# Side-chain replacements in a minibinder against RimP

The target is ribosome maturation factor RimP from Actinomycetes.

Target sequence: MAFPPAEAIADVIRPAAAARGLDIEDLKVTGAGRMSRVTVLVDGDDAPDLDAIEAVTRDISAALDEAEAAGEIDFGEKEYTLEVSTPGVSAPLTAPRHWRRNRNRLVRIRLDDGGQLVGRIGAFDEDGDRVIIVTSTGPKGRPKATGAILELAMVAQAVVEIEFSKAPAVELDLAGLDFDDAVTRLEELDK

Starting binder sequence: GNYTIKTETLPEKLTLDQAKEIAEELRKKLKKGEIAIVLFRVGDIDFRHVLDNDSDLFFAFTIKK

The two are predicted to dock like this:
């Protein structure tokens, strides 16, 4: 009959991913005609390498086979393609964990009011509602760090930016500070 | 972005370790602003490894079930 919905598949495979320290960040079911495609996006607090993704892919595949054999999920004897991948550079940052895992990375942000911002991800406040976004300005060879406190609720979209140049040390220094220290530093810089 | 993409399809019958070694050799030849997409197969799994000079940008593994 119908191919299983994405959440049913996610429920079956989530333990296999969790056993390897990985979250199911997204799962999609797509298909045309007789071929369905299951795409699973995985990530973790420790970025998985090639060996880790191969291992979890085999475990996910085995979990699906076992669940089908046990009658817990029904693919209707249809063939399908399973793809397991890590987030790409264009993957949106939609949860606090995505921001935390990309600390020190450059991010392009579009705000709900239409404003746009590019900066380096720094620390979160204690409640996880606000994040420091660091930039640098100033004369060639003498960059000065600056930044902003961003409320995550105001973000419409955020995507990690590929860096073509080495990150300025002044940005990394500020982005590495705890939230309260970063706020103090920003206040000193705005005198 | 502003980058140049280079795609490499590796020979069949490589081990994962051999494919990784080839990808690292390709990484060494990349310039800033270049991205390599390395395609290979190990057993029944198709791999897509996307990398730049400094990092691994993306891994994808595909199995036909």
């Amino acid at each position: 009959m119908a191919f299983p919905p994405a959440e049913a598949i996610a429920d079956v495979i989530r333990p296999a991913a969790a056993a390897r320290g990985l979250d199911i960040e997204d799962l999609k079911v797509t298909g045309a005609g007789r071929m369905s495609r299951v795409t699973v996006l995985v990530d973790g607090d420790d970025a998985p390498d090639l060996d880790a993704i191969e291992a979890v892919t085999r475990d996910i595949s085995a979990a699906l086979d076992e669940a089908e054999a046990a009658g817990e999920i029904d693919f209707g004897e249809k063939e399908y393609t399973l793809e397991v991948s890590t987030p790409g550079v264009s993957a949106p940052l939609t949860a606090p964990r995505h921001w935390r895992r990309n600390r020190n990375r450059l991010v392009r942000i579009r705000l709900d009011d239409g404003g746009q911002l590019v900066g380096r991800i720094g620390a979160f406040d204690e409640d996880g509602d606000r994040v420091i976004i660091v930039t640098s300005t100033g004369p060639k060879g003498r960059p000065k760090a600056t930044g902003a406190i961003l409320e995550l609720a105001m973000v419409a979209q955020a995507v990690v930016e590929i860096e073509f140049s080495k990150a300025p040390a002044v940005e990394l220094d500020l982005a590495g500070l705890d939230f309260d220290d970063a706020v103090t530093r920003l206040e000193e810089l705005d005198k | 972005g502003n980058y140049t993409i280079k795609t490499e399809t590796l020979p069949e019958k490589l081990t994962l370790d051999q494919a990784k070694e080839i990808a690292e050799e390709l990484r060494k030849k990349l310039k800033k602003g270049e991205i390599a997409i390395v395609l290979f197969r190990v057993g029944d799994i198709d791999f897509r490894h996307v990398l730049d000079n400094d990092s691994d940008l993306f891994f994808a593994f595909t199995i036909k079930k």

Every structure and binding outcome here comes from a computed prediction, not a measurement.

## The binder's fourth strand

What does Lys64Thr do near the end of the binder's fourth strand? Predicted affinity is about the same as for the starting design, which remains the incumbent, the best design so far. The lysine only grazes target Met35, Glu79, Tyr80 and Thr81. The shorter threonine rests against target Glu79, and binder Lys65 gains contact with target Leu82, but these adjustments bring no clear advantage.

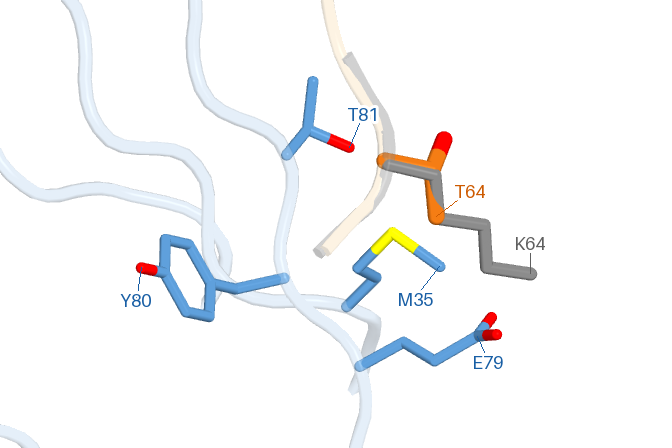
Lys64Thr is shown with the old side chain in gray, the new one in orange, and target Met35, Glu79, Tyr80 and Thr81 in blue. Only one of the repeated predictions is pictured each time, with dashes for its possible hydrogen bonds; the discussion ignores those that don't recur across predictions.

How does a mutant combining Phe61His and Thr62Trp in the same strand fare? The pair is predicted to be tolerated, and the incumbent stays. Binder Phe61 lies against Leu50, Ile53, Glu54 and Thr57 of a target helix. The smaller, more polar histidine keeps only Ile53 among these, along with the backbone hydrogen bond to target Val84. Tryptophan leans on target Thr81 and Glu83, which threonine hardly reaches, and binder Phe59 meets target Ile53. Gains may offset losses, or neither may matter much.

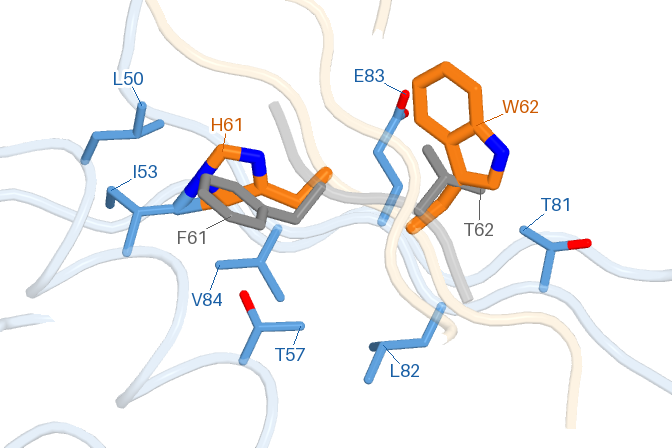
Phe61His and Thr62Trp appear with target Leu50, Ile53, Thr57 and Thr81 through Val84.

What happens when Ala60Asn is paired with Lys65Phe? This mutant is predicted to bind more weakly and is set aside. In the incumbent, binder Ala60 touches target Glu83, while binder Lys65 hydrogen-bonds to target Ser61, forms a salt bridge with target Asp65 and pairs its backbone with target Tyr80. Phenylalanine cannot supply lysine's polar side-chain interactions. However, the mutant cannot be placed on the target with confidence, so its contacts are unknown, and neither replacement can be blamed alone.

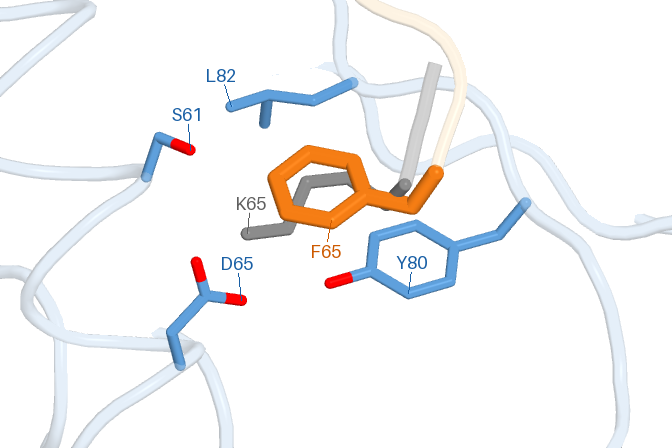
Lys65Phe is drawn beside target Ser61, Asp65, Tyr80 and Leu82.

Does adding a hydroxyl through Phe59Tyr make a difference? The modelled interface is about as good as before, so phenylalanine stays. Both rings lie against target Asp49 and Leu50, and both residues hydrogen-bond to target Thr86 through their backbone. Tyrosine loses the packing against Thr86, while binder Asp44 gains a salt bridge with target Arg58. The shared ring and backbone bonds probably account for the similar result.

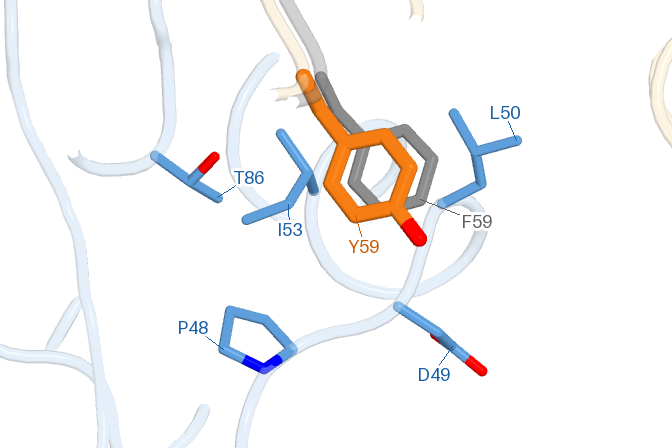
Phe59Tyr is shown among target Pro48, Asp49, Leu50, Ile53 and Thr86.

## The target loops around Phe164 and Thr86

What follows from Asp54Asn, in the binder loop before the fourth strand? Predicted affinity is higher, and this mutant becomes the incumbent. Aspartate has no steady partner on the target, whereas asparagine hydrogen-bonds to the backbone of target Glu163. Binder Lys32 and Asp52 also come to rest against target Phe164. A neutral amide can donate a hydrogen bond, which a carboxylate cannot, and removing a negative charge plausibly eases the approach to the acidic Glu163.

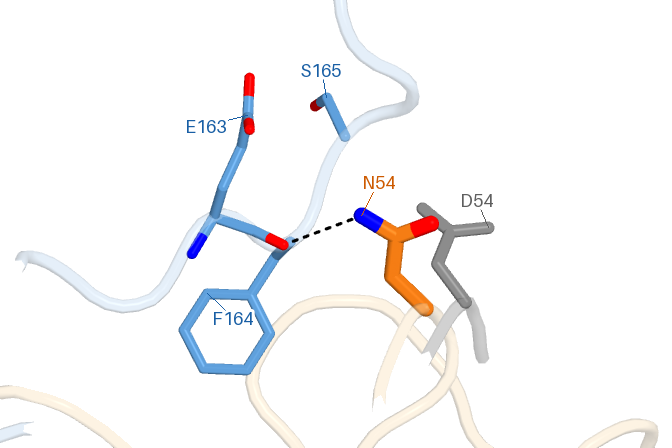
Asp54Asn appears with target Glu163, Phe164 and Ser165.

With Asn54 in place, how does Phe59His compare? It is predicted to bind about as tightly as the incumbent and is not adopted. Phenylalanine here contacts target Asp49 and Leu50, while histidine contacts target Leu50 and Thr86. Binder His49 also reaches Leu50. The backbone hydrogen bonds to Thr86 persist, as they do with tyrosine, suggesting that they matter more than the exact ring.

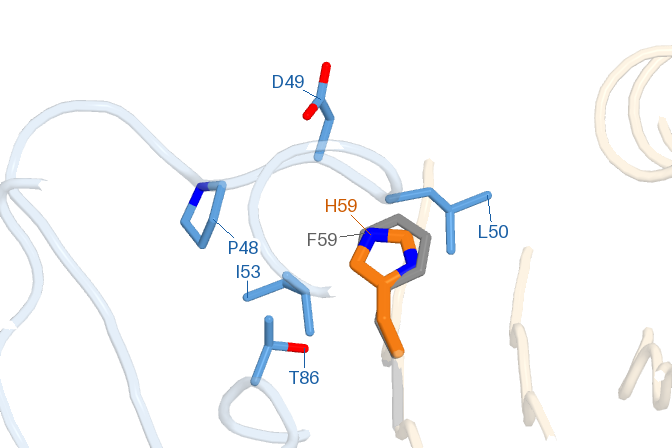
Phe59His is drawn with target Pro48, Asp49, Leu50, Ile53 and Thr86.

What if Gly33Lys adds a long side chain to another binder loop? Predicted affinity is essentially unchanged, and glycine stays. The lysine lies against target Phe164, which glycine only brushes, and binder Phe59 regains packing with target Thr86. But binder Lys32 loses its own contact with Phe164, so one lysine seems simply to take over from its neighbour.

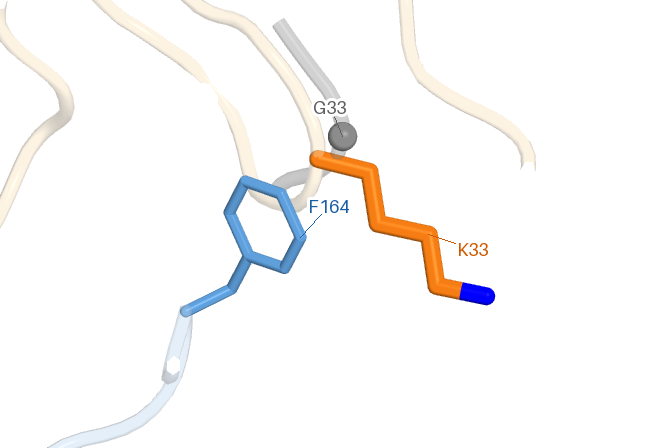
Gly33Lys is shown next to target Phe164.

How does the fourth strand respond to Phe58Gln? The mutant is predicted to bind far more tightly and takes over as the incumbent, carrying Asn54 with it. Phenylalanine rests on target Thr86 and Gly88, whereas glutamine hydrogen-bonds to the backbone of Thr86. Elsewhere, binder Leu16 loses contact with target Asp51. A likely reading is that this target loop offers exposed polar backbone, which an amide can satisfy and a hydrocarbon ring can only cover.

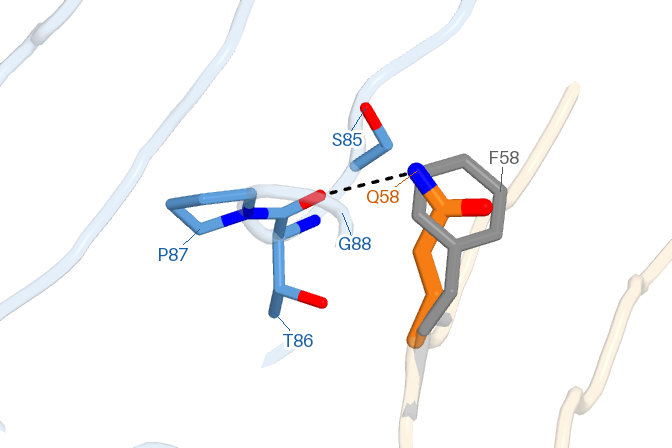
Phe58Gln appears alongside target Ser85, Thr86, Pro87 and Gly88.

## The binder's sheet and an adjoining loop

What is the effect of Phe40Val in the binder's second strand? The modelled interface deteriorates, and the incumbent stands. Phenylalanine only skims target Leu50, and valine has no steady target contact. Binder Phe47 shifts from target Glu54 to Leu50, binder Asp52 leaves target Phe164, and binder Asn54 loses its bond to target Glu163. The large ring may therefore support the binder's own structure, positioning other residues for contact.

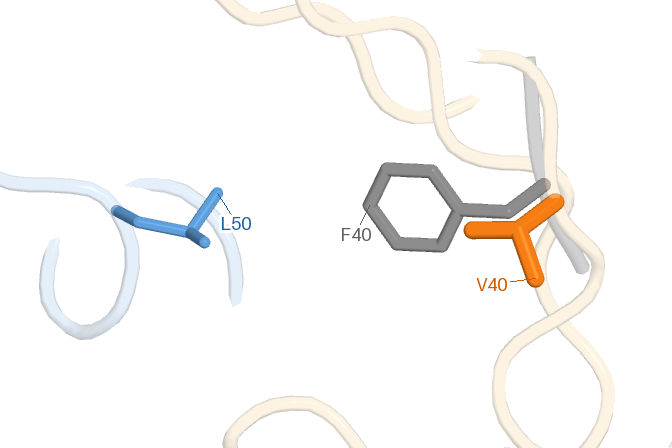
Phe40Val is drawn with target Leu50.

What does a branched side chain do in the fourth strand, as in Ala60Val? It is predicted to be tolerated, without a gain that would displace the incumbent. Alanine and valine both sit against target Glu83 and Ser85, so the extra bulk finds no new partner. The salt bridge from binder Arg48 to target Glu83 disappears, hinting that it is dispensable here.

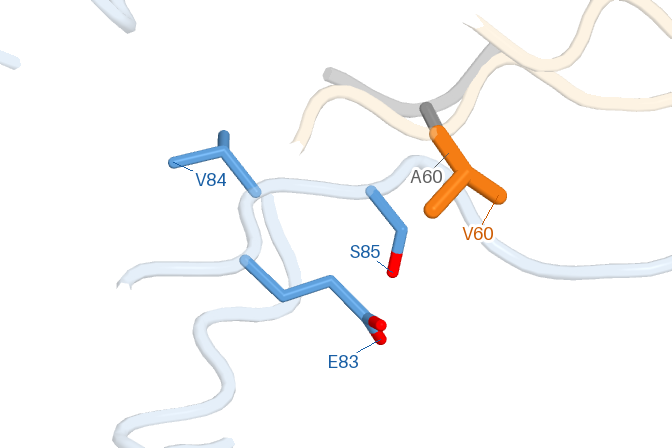
Ala60Val is shown with target Glu83, Val84 and Ser85.

How does Leu57Met, earlier in that strand, turn out? Predicted affinity is lower, so leucine is kept. Methionine preserves leucine's contact with target Val89 and also reaches target Ile162. However, binder Asp52 loses contact with target Phe164, and binder Asn53 and Asn54 lose their hydrogen bonds to the backbone of target Phe164 and Glu163, respectively. The longer side chain may gain its hydrophobic contact at the cost of unsettling the neighbouring loop.

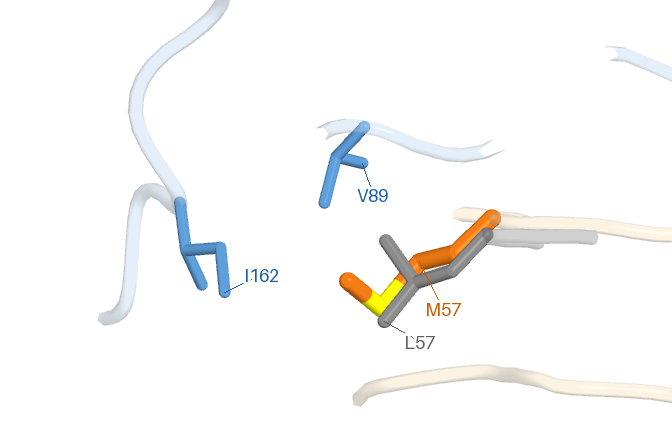
Leu57Met appears with target Val89 and Ile162.

Back in the second strand, what comes of Phe40Tyr? Predicted binding holds level, and the incumbent is unchanged. Tyrosine, like phenylalanine, scarcely reaches target Leu50. Binder Phe47 again trades target Glu54 for Leu50, so that shift alone is unlikely to explain the valine result. Both mutants fit the idea that position 40 benefits from a large ring.

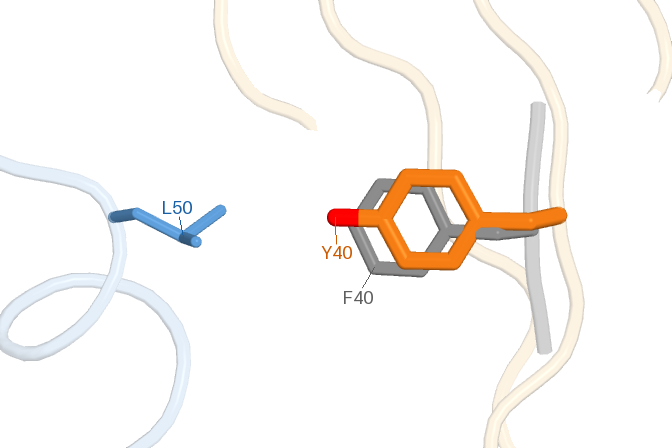
Phe40Tyr is drawn near target Leu50.

What does Asn53Lys do in the loop before the fourth strand? It is predicted to be damaging and is not carried forward. Asparagine hydrogen-bonds to the backbone of target Phe164, while lysine finds no lasting partner. Binder Lys32 also loses its bond to target Ser165, binder Asn54 its bond to target Glu163, and binder Asp52 its contact with Phe164. A new contact between binder Ile35 and target Ile162 apparently cannot compensate. The short amide probably helps hold this whole patch together.

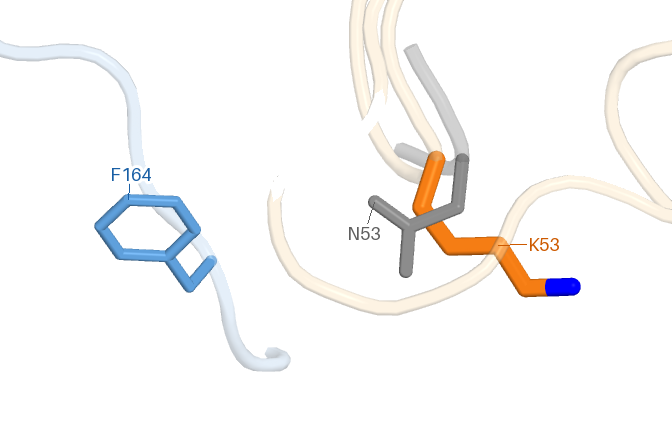
Asn53Lys is shown beside target Phe164.

## Along the paired strands and the target helix

What happens when Lys65Met removes the side-chain charge of the binder's terminal residue? Predicted affinity stays about the same, and lysine is retained. Methionine gives up the hydrogen bonds to target Ser61 and the salt bridge with target Asp65. It lies against target Ser61, Tyr80 and Leu82 and keeps the backbone pairing with Tyr80. Binder Thr62 gains a hydrogen bond to target Glu83, and binder Ile63 moves from target Thr57 to Leu82. Nonpolar packing seems able to stand in for the polar links.

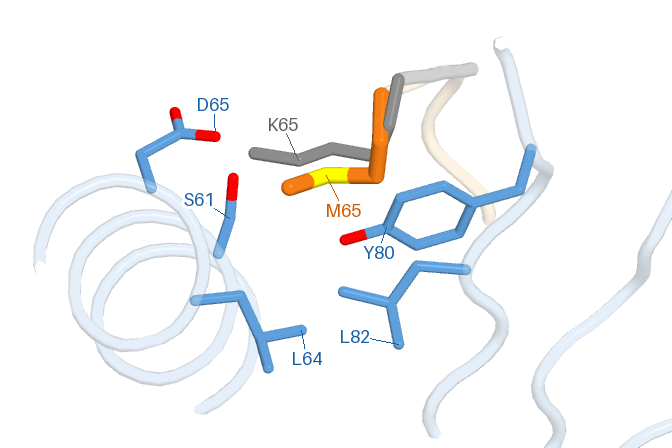
Lys65Met appears among target Ser61, Leu64, Asp65, Tyr80 and Leu82.

How do Asp52Thr in the third strand and Phe61Ala in the fourth fare together? The modelled interface improves, and this mutant becomes the incumbent. Threonine keeps aspartate's contact with target Phe164 while removing a negative charge. Alanine retains contact with target Thr57 and the backbone bond to target Val84, but gives up target Leu50, Ile53 and Glu54. Binder Phe40 and Phe47 now settle against Leu50 and binder Leu16 against target Asp51, while binder Ile63 leaves Thr57. The smaller residue may let the target helix sit differently, or the neutral threonine may suit the target loop better. No mutant separates the two effects.

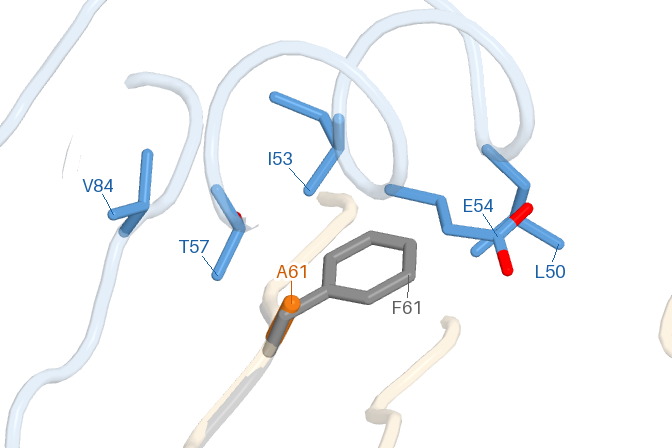
Phe61Ala is drawn with target Leu50, Ile53, Glu54, Thr57 and Val84.

What does Lys64Thr do on this incumbent? It is again predicted to be neutral and is not kept. Lysine only brushes target Tyr80, whereas threonine rests on target Glu79. Binder Asn54 gains a bond to the backbone of target Phe164 and binder Lys65 meets target Leu82, but binder Tyr3 loses target Ile162 and Phe164. In both backgrounds, the choice between lysine and threonine appears to matter little.

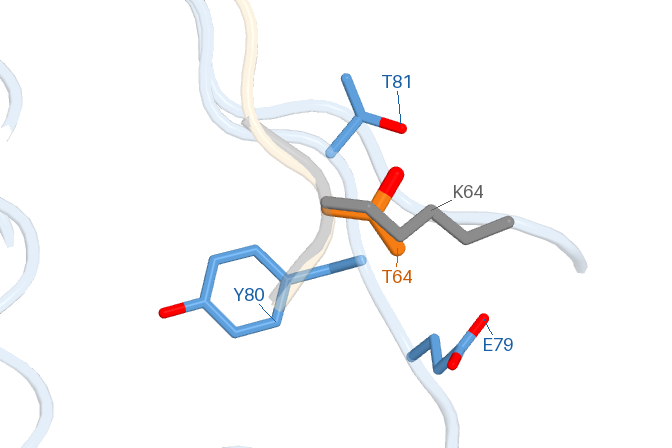
Lys64Thr is shown with target Glu79, Tyr80 and Thr81.

## The whole interface

The best design overall carries Asp52Thr, Asp54Asn, Phe58Gln and Phe61Ala. It is predicted to bind far more tightly than the start, and its interface is modelled with confidence.

Final binder sequence: GNYTIKTETLPEKLTLDQAKEIAEELRKKLKKGEIAIVLFRVGDIDFRHVLTNNSDLQFAATIKK

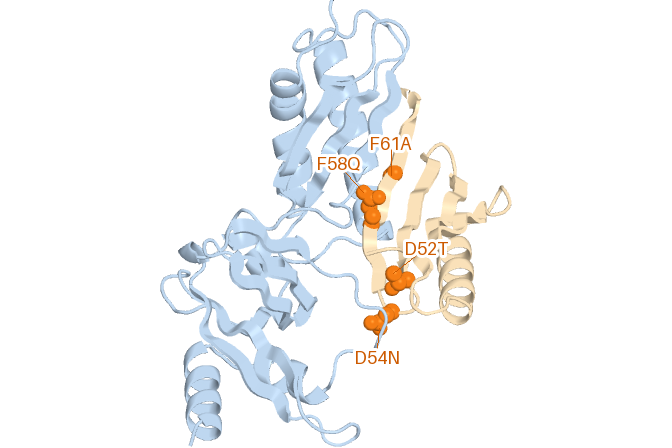
The whole final complex shows the target in pale blue and the binder in pale orange, with side chains that differ from the start as orange spheres.

The predictions favor a binder strand whose backbone at positions 59, 61, 63 and 65 pairs with target Thr86, Val84, Leu82 and Tyr80. Several side chains along it have latitude: phenylalanine, tyrosine or histidine at 59, alanine or valine at 60, lysine or threonine at 64, and lysine or methionine at 65. Alanine at 61 is favored in combination with threonine at 52. Binder Leu16, Phe40, Phe47 and Phe59 then cover target Leu50, with binder Lys20 and Asp44 forming salt bridges to the same helix.

The clearest predicted preference is for neutral amides that hydrogen-bond to the backbone of target loops: binder Gln58 to Thr86, and binder Asn53 and Asn54 to the stretch from Glu163 to Ser165. Leucine at 57 and a large ring at 40 appear to support the asparagines' contacts. On the binder, the predictions argue against phenylalanine at 58, aspartate at 54, lysine at 53, methionine at 57, valine at 40, and asparagine at 60 combined with phenylalanine at 65. Above all, they favor keeping the loop hydrogen bonds over adding hydrophobic contact at their expense.